The target is a stress-response A/B barrel domain-containing protein from Sphingomonadaceae.

Target sequence: MAVVAALGSSIIAGRAIAAGSGGRKQMVHHVFFWMKTPGRWTDVDKLIAGLETLRAIPEIRELRIGVPADTENRSVVDGSYGVSELMVFDTVEDQRRYQDHPIHKRFVESCGELWDRVVVYDSIDV

Starting binder: QYQQYQFSKYYGPRYYARLIRQERRSGNDTSEIIELIKQIEKLLKEKGSSDDTQDFLDYLEALKNQ

Backbone model:
């Protein structure tokens, strides 16, 4: 009976714990912008401000906005970009909803003239 | 203490741009930000002119006018 499976009550708890923890795979959307006019630092500020407006989009779990760090200049370090954006989403579909969101479209419309090259690295947790 | 910025050496435009952004984000008033900008301008002018230096000086002037 179920009381002999009272050893099973710890099994049931273990299954519930495992089921609850199995949904933590997330997606990273990592974007690097090369500025059209690199010496115009007010454009960097404008792009950063534009990226800050994206925080209102509900699918974004995390947003980090950066510039190249002053780390040692090594051949594997590409510090030639002007601005970086790192976003975390729960799913690939949430990233897609972000891209179709009106706030994102307004960001591209208002800031898209500031850059001439974009590179995107989309990754999923292992 | 934030009203007197002293720099022992020049660190480059990326460093000073980041410092200005940090000070603005921390809620410092406009006069403190302008004083920081003036100290950076002094350092850049002592360093001498180049195209990169002039680009950054133009940026600093634009910030003072915001």
């Amino acid at each position: 009976m179920a009381v002999v499976a009272a050893l099973g009550s710890s099994i049931i708890a273990g299954r519930a714990i495992a089921a609850g923890s199995g949904g933590r795979k997330q997606m990273v959307h990592h974007v690097f912008f090369w500025m059209k006019t690199p010496g115009r630092w007010t454009d960097v500020d404008k792009l950063i401000a534009g990226l800050e407006t994206l925080r209102a989009i509900p699918e974004i779990r995390e947003l980090r906005i950066g510039v190249p760090a002053d780390t040692e200049n090594r051949s594997v370090v590409d510090g030639s970009y002007g601005v970086s954006e790192l976003m975390v989403f729960d799913t690939v579909e949430d990233q897609r909803r972000y891209q179709d969101h009106p706030i994102h479209k307004r960001f591209v419309e208002s800031c898209g003239e500031l850059w001439d090259r974009v590179v995107v690295y989309d990754s999923i947790d292992v | 203490q934030y009203q007197q910025y002293q720099f022992s050496k020049y660190y480059g435009p990326r460093y000073y741009a980041r410092l200005i952004r940090q000070e603005r984000r921390s809620g410092n008033d406009t006069s403190e930000i302008i004083e920081l900008i003036k100290q950076i301008e002094k350092l850049l002018k002592e360093k001498g002119s180049s195209d990169d230096t002039q680009d950054f000086l133009d940026y600093l002037e634009a910030l003072k006018n915001q």

All structures and outcomes here are computed predictions, not measurements.

## Mutant 1

The binder's Phe56, in helix 4, rests against the target's Trp41. What does F56L do?

Predicted affinity is higher, and the mutation is kept. Leucine still meets Trp41, perhaps fitting it more comfortably than a rigid ring. The binder's Arg24 and Arg25 gain salt bridges to the target's Asp45 and Glu52, and its Asp55 reaches Trp41, while its Pro13 and Arg14 lose contacts.

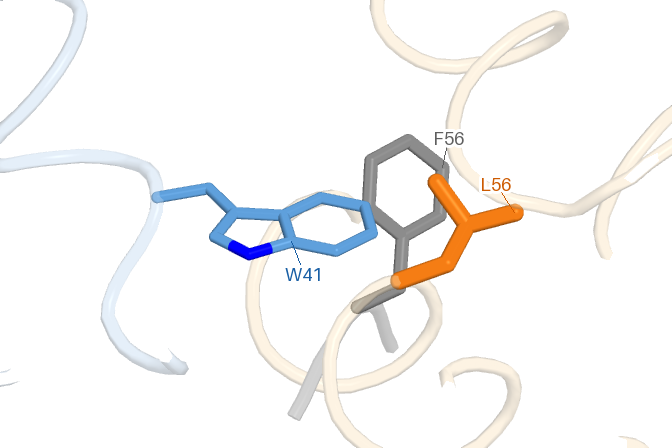
F56L beside Trp41, with the old side chain gray, the new one orange and the target blue. Dashes in these pictures mark polar contacts in a single prediction; the text goes by what most predictions agree on, which may be fewer bonds.

## Mutant 2

In binder helix 2, Tyr15 grazes the target's Asp70, while Arg18 forms a salt bridge with it and leans on Val67. Loop residue Ser49 has no lasting contact. How do Y15T, R18S and S49K fare together?

This mutant ranks better and becomes the best design so far. Ser18 gives up the bridge, but Thr15 and the backbone of binder Gly12 now hydrogen-bond to Asp70. Smaller side chains may let this target loop approach, though no mutation can be credited individually.

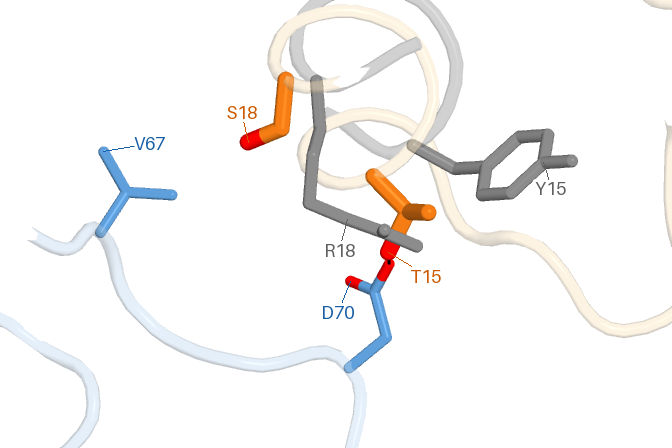
R18S and Y15T with the target's Val67 and Asp70.

## Mutant 3

Binder Lys47, in a loop, has no steady contact, and Asp52 in helix 4 only brushes the target's Trp41. What follows from K47M and D52E?

The calculation favors the pair, and both carry forward. Glu52 lies against Trp41, plausibly thanks to its extra length, although binder Thr15 loses its backbone hydrogen bond to Asp70. Met47 stays off the interface, and its share is unknown.

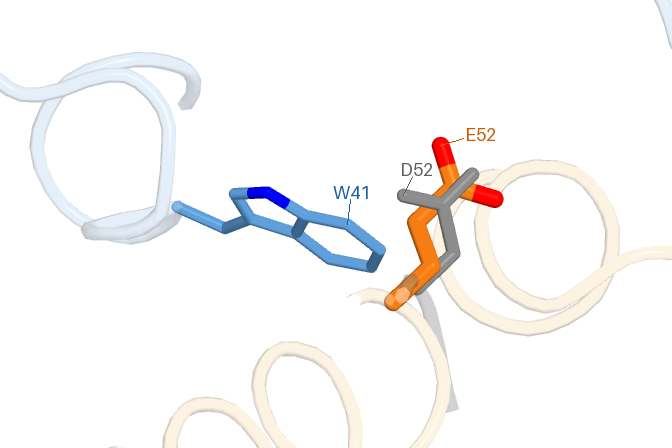
D52E next to the target's Trp41.

## Mutant 4

Asp55, in binder helix 4, sits against the target's Gly39 and Trp41. What happens with D55R?

The result is a far poorer predicted binder. It adopts a different pose, in which Arg55 holds no steady contact. A long, positive side chain probably cannot stand in for the compact aspartate.

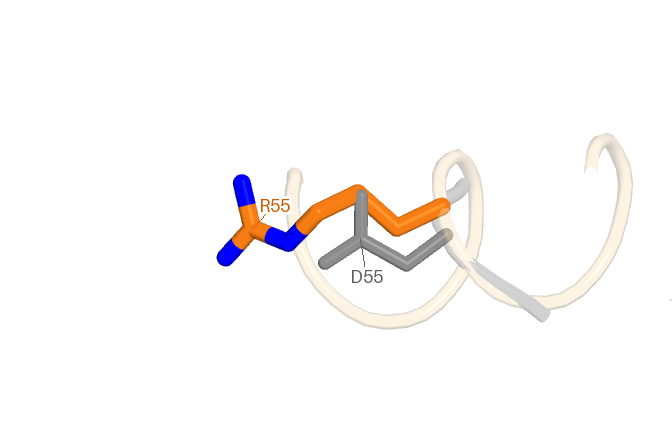
D55R, with the old binder laid onto the new pose and no target residue close enough to draw.

## Mutant 5

Arg24, in binder helix 2, forms a salt bridge with the target's Asp45. How does R24E compare?

It ranks far worse, and the binder cannot be placed reliably. Repulsion between glutamate and Asp45 is a likely cause.

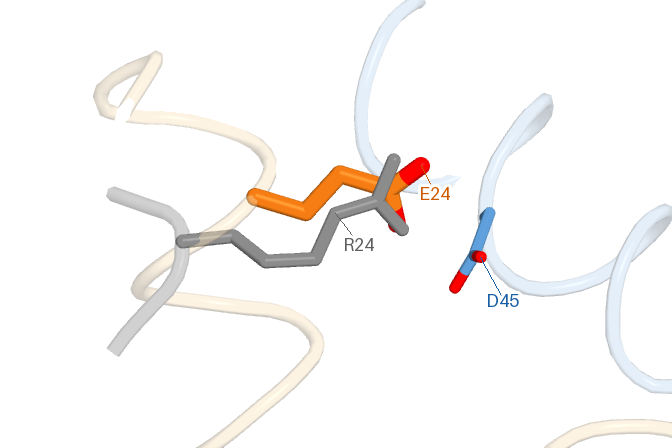
R24E near the target's Asp45, overlaid on the earlier pose.

## Mutant 6

The binder's loop residue Asn28 makes no stable contact with the target. Does N28K matter?

Predicted affinity is much lower, and the binding arrangement becomes uncertain. The contacts do not explain this.

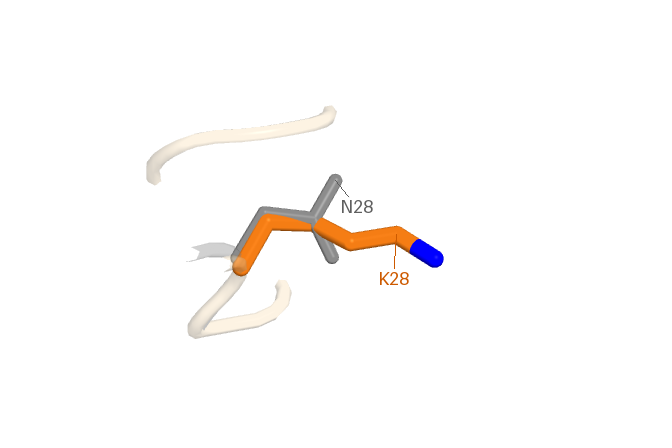
N28K overlaid on the earlier pose, with no target residue close enough to draw.

## Mutant 7

Binder loop residue Tyr10 skims the target's Asp70. Arg21 and Arg24 in helix 2 both pair with target Asp45, and Arg21 also touches Ile48. What comes of Y10N, R21Q and R24I?

The calculation strongly disfavors them and finds no dependable pose. Removing the positive charges facing Asp45 may be responsible, but the mutations are not separated.

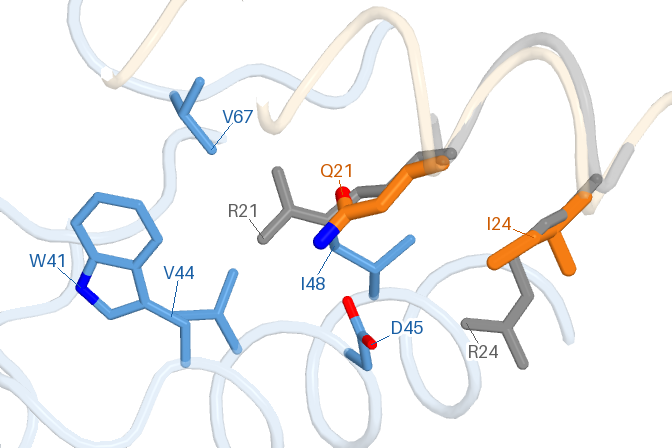
R21Q and R24I overlaid on the earlier pose, with target Trp41, Val44, Asp45, Ile48 and Val67.

## Mutant 8

In the binder, Ser18 lightly touches target Val67, Arg25 no longer has a steady partner, and Asp55 meets target Gly39 and Trp41. What is the effect of S18L, R25Y and D55L?

This mutant ranks much worse, with no trustworthy placement. Leucine may suit the tight spot at 55 poorly, though either helix 2 mutation could contribute.

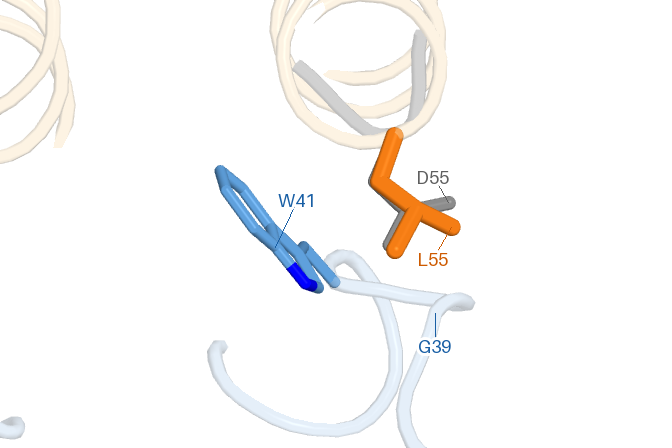
D55L overlaid on the earlier pose, beside target Gly39 and Trp41.

## Mutant 9

Binder Arg21 pairs its charge with the target's Asp45 and lies along Ile48. Where does R21M lead?

Predicted affinity is far lower. Yet methionine touches target Trp41, Val44, Asp45 and Ile48, and binder Arg25 picks up a bridge to Asp45. Binder Pro13 and Asp55 meanwhile slip off Trp41. Broader nonpolar contact apparently cannot replace a salt bridge from this position.

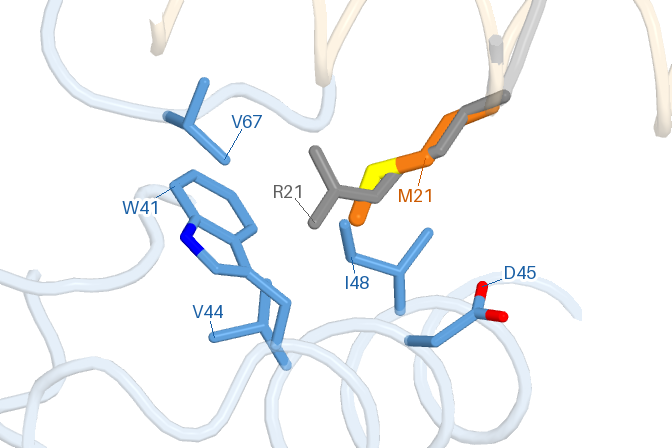
R21M among the target's Trp41, Val44, Asp45, Ile48 and Val67.

## Mutant 10

Ala17, in binder helix 2, nestles against the target's Trp41. Near the binder's C-terminus, Leu63 and Gln66 graze target Asp45 and Thr42, respectively. How do A17R, L63I and Q66K perform?

They give a much poorer predicted binder whose position is unresolved. Arginine probably crowds Trp41 where a methyl group fitted, although that mutation is not tested alone.

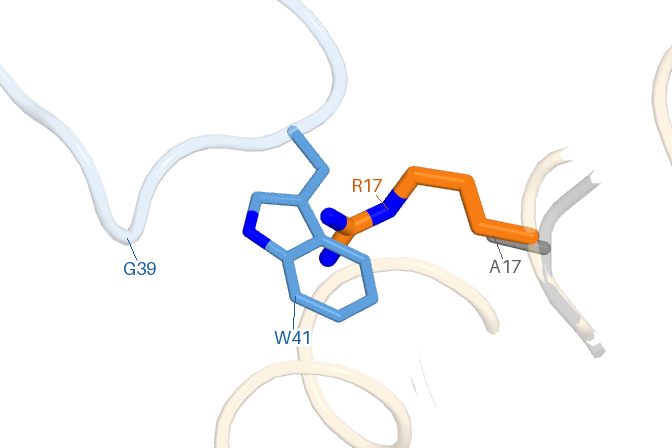
A17R overlaid on the earlier pose, with target Gly39 and Trp41.

## Mutant 11

Arg14, in binder helix 2, lies against the target's Trp41 and Pro68. What does R14E bring?

It is heavily disfavored by the calculation, and no convincing complex emerges. Glutamate lacks arginine's reach and its flat, positive tip, which likely suit these rings.

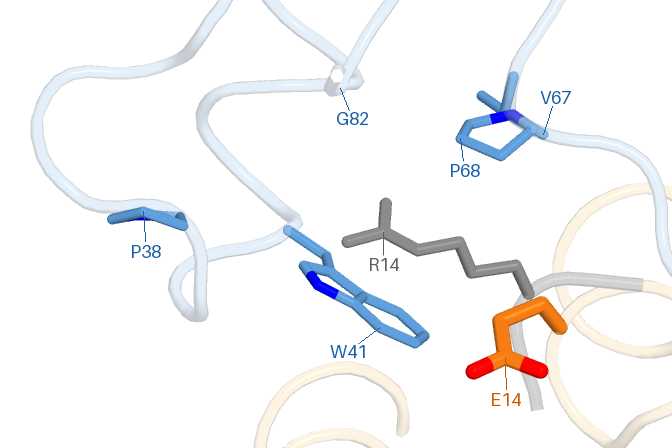
R14E overlaid on the earlier pose, with target Pro38, Trp41, Val67, Pro68 and Gly82.

## Mutant 12

Binder loop residue Tyr11 brushes target Asp70, while Arg14 and Asp55 both contact Trp41. What about Y11W, R14D and D55S?

The mutant ranks far worse and lacks a reliable pose. An acid at 14 could be enough, judging by R14E, leaving the other effects unknown.

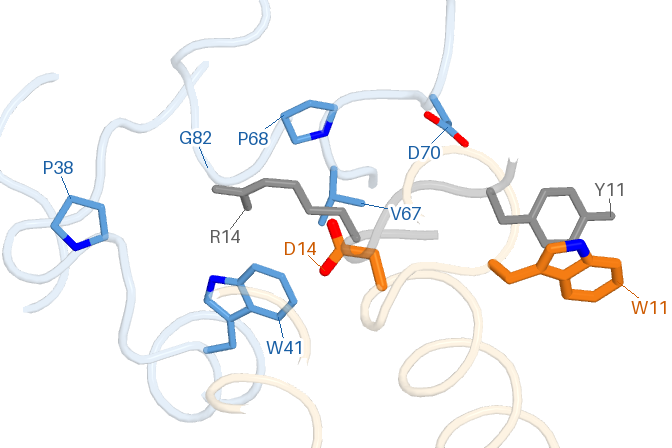
R14D and Y11W overlaid on the earlier pose, with target Pro38, Trp41, Val67, Pro68, Asp70 and Gly82.

## Mutant 13

Binder Thr15 now only skims target Asp70, while Asp55 and Leu56 press on Trp41. How do T15Y, D55N and L56F turn out?

Predicted affinity is much lower, with the pose in doubt. Restoring the starting aromatics at 15 and 56 may crowd the interface, and losing the charge at 55 could also matter.

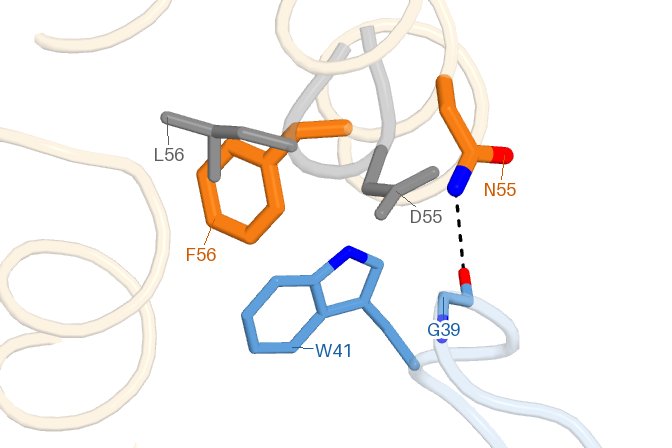
D55N and L56F with the target's Gly39 and Trp41.

## Mutant 14

Binder Arg24 bridges to target Asp45, whereas Ser26 in helix 2 and Asp29 in the following loop have no steady contacts. What do R24K, S26A and D29S change?

This is a better predicted binder and becomes the best design so far. None of the new residues holds a lasting contact, so the bridge from 24 is dispensable here, and R24E more likely suffered from its negative charge. The contacts do not explain the gain, though alanine may stabilize the helix.

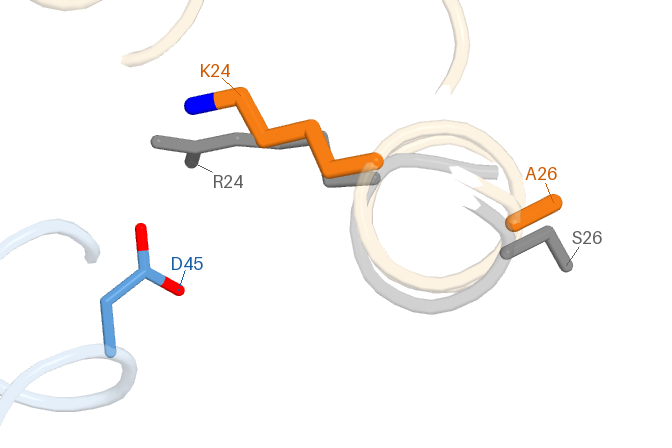
R24K and S26A with the target's Asp45.

## Mutant 15

Gln4, in binder helix 1, makes glancing contact with the target's Glu72. What is the outcome of Q4Y?

It ranks worse. Tyrosine finds no steady partner, and so small a contact change offers little explanation.

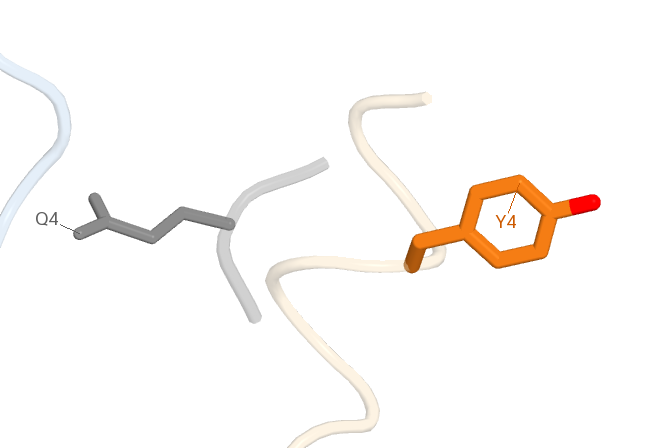
Q4Y, with the old binder laid onto the new pose and no target residue close enough to draw.

## Mutant 16

Besides touching target Trp41 and Pro68, binder Arg14 now hydrogen-bonds to the backbone of Tyr81. Binder Asp55 still meets Gly39 and Trp41. How do R14N and D55N compare?

The calculation strongly disfavors the pair. Asn55 keeps the aspartate's contacts. Asn14 touches Val67 and hydrogen-bonds to Pro68 and Asp70, but loses Trp41 and Tyr81. Its shorter reach is the likelier problem, although the lost charge at 55 may contribute.

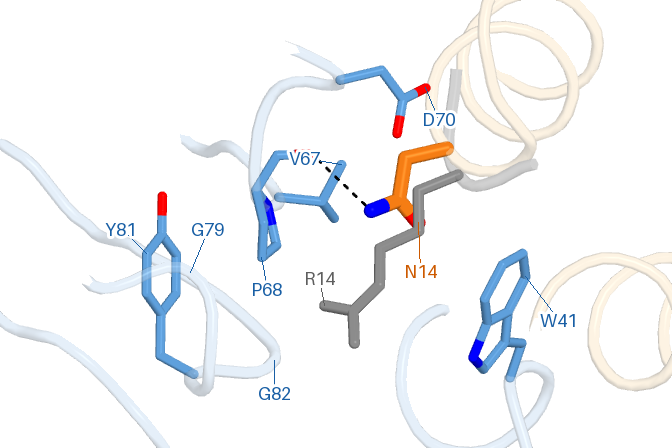
R14N with target Trp41, Val67, Pro68, Asp70, Gly79, Tyr81 and Gly82.

## Mutant 17

Binder Tyr5 in helix 1 has no stable contact, Arg14 touches target Trp41, Pro68 and Tyr81, and Glu52 now just grazes Trp41. What results from Y5R, R14T and E52K?

They make a far poorer predicted binder that cannot be positioned with confidence. Losing Arg14 is again a plausible cause, though it is not isolated here.

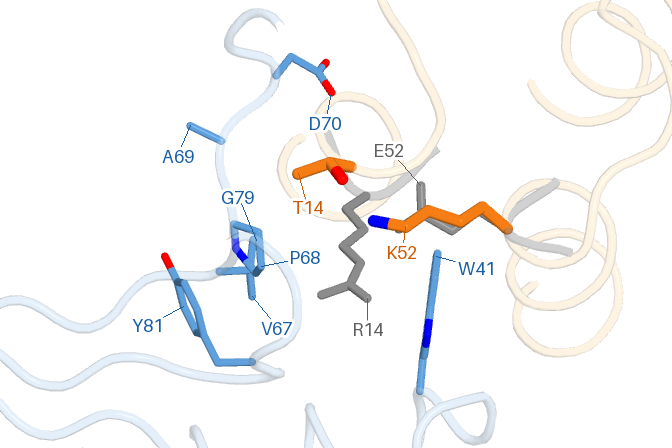
R14T and E52K overlaid on the earlier pose, with target Trp41, Val67, Pro68, Ala69, Asp70, Gly79 and Tyr81.

## Mutant 18

Pro13, early in binder helix 2, lightly touches the target's Trp41, and Leu56 rests on it. What happens with P13R and L56F?

The mutant ranks much worse, and its pose is uncertain. Phenylalanine was already the less favored choice at 56, and replacing proline may also disturb the start of the helix.

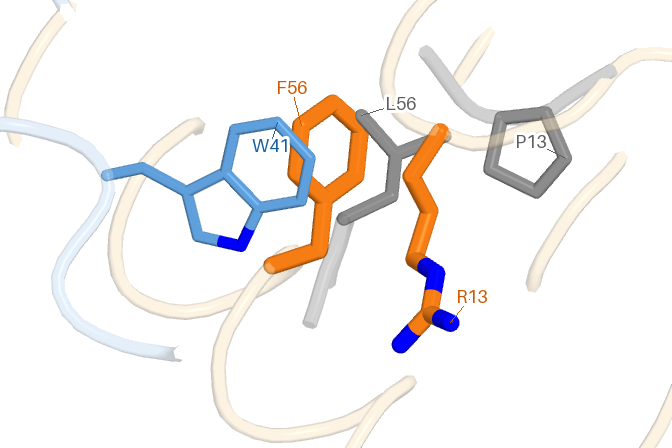
P13R and L56F beside the target's Trp41.

## What the predictions favor

The best design overall is mutant 14, which carries Y15T, R18S, R24K, S26A, D29S, K47M, S49K, D52E and F56L. It ranks far better than the start, and its interface is predicted with confidence.

Final binder: QYQQYQFSKYYGPRTYASLIRQEKRAGNSTSEIIELIKQIEKLLKEMGKSDETQDLLDYLEALKNQ

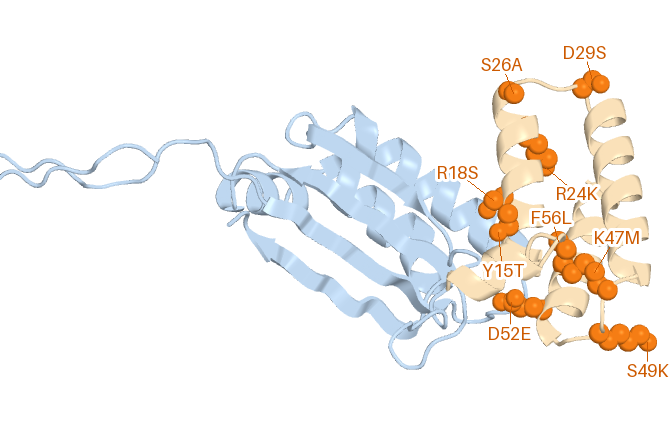
The final complex, with the target pale blue, the binder pale orange and side chains that differ from the start as orange spheres.

The predictions favor a binder that surrounds the target's Trp41 with a long arginine at 14, a small alanine at 17, a compact aspartate at 55, leucine at 56 and tyrosine at 59. The target's Asp45 takes a salt bridge from binder Arg21 and a hydrogen bond from Tyr59, a residue never varied. Its Asp70 accepts hydrogen bonds from binder Thr15 and the Gly12 backbone, with a small serine nearby at 18.

The calculation disfavors acids at binder positions 14 and 24, methionine at 21, arginine at 55 and phenylalanine at 56. Shortening Arg14 or enlarging Ala17 also looks risky, on evidence from combined mutations. Positions with little or no contact need care too, since N28K and Q4Y both lower predicted affinity.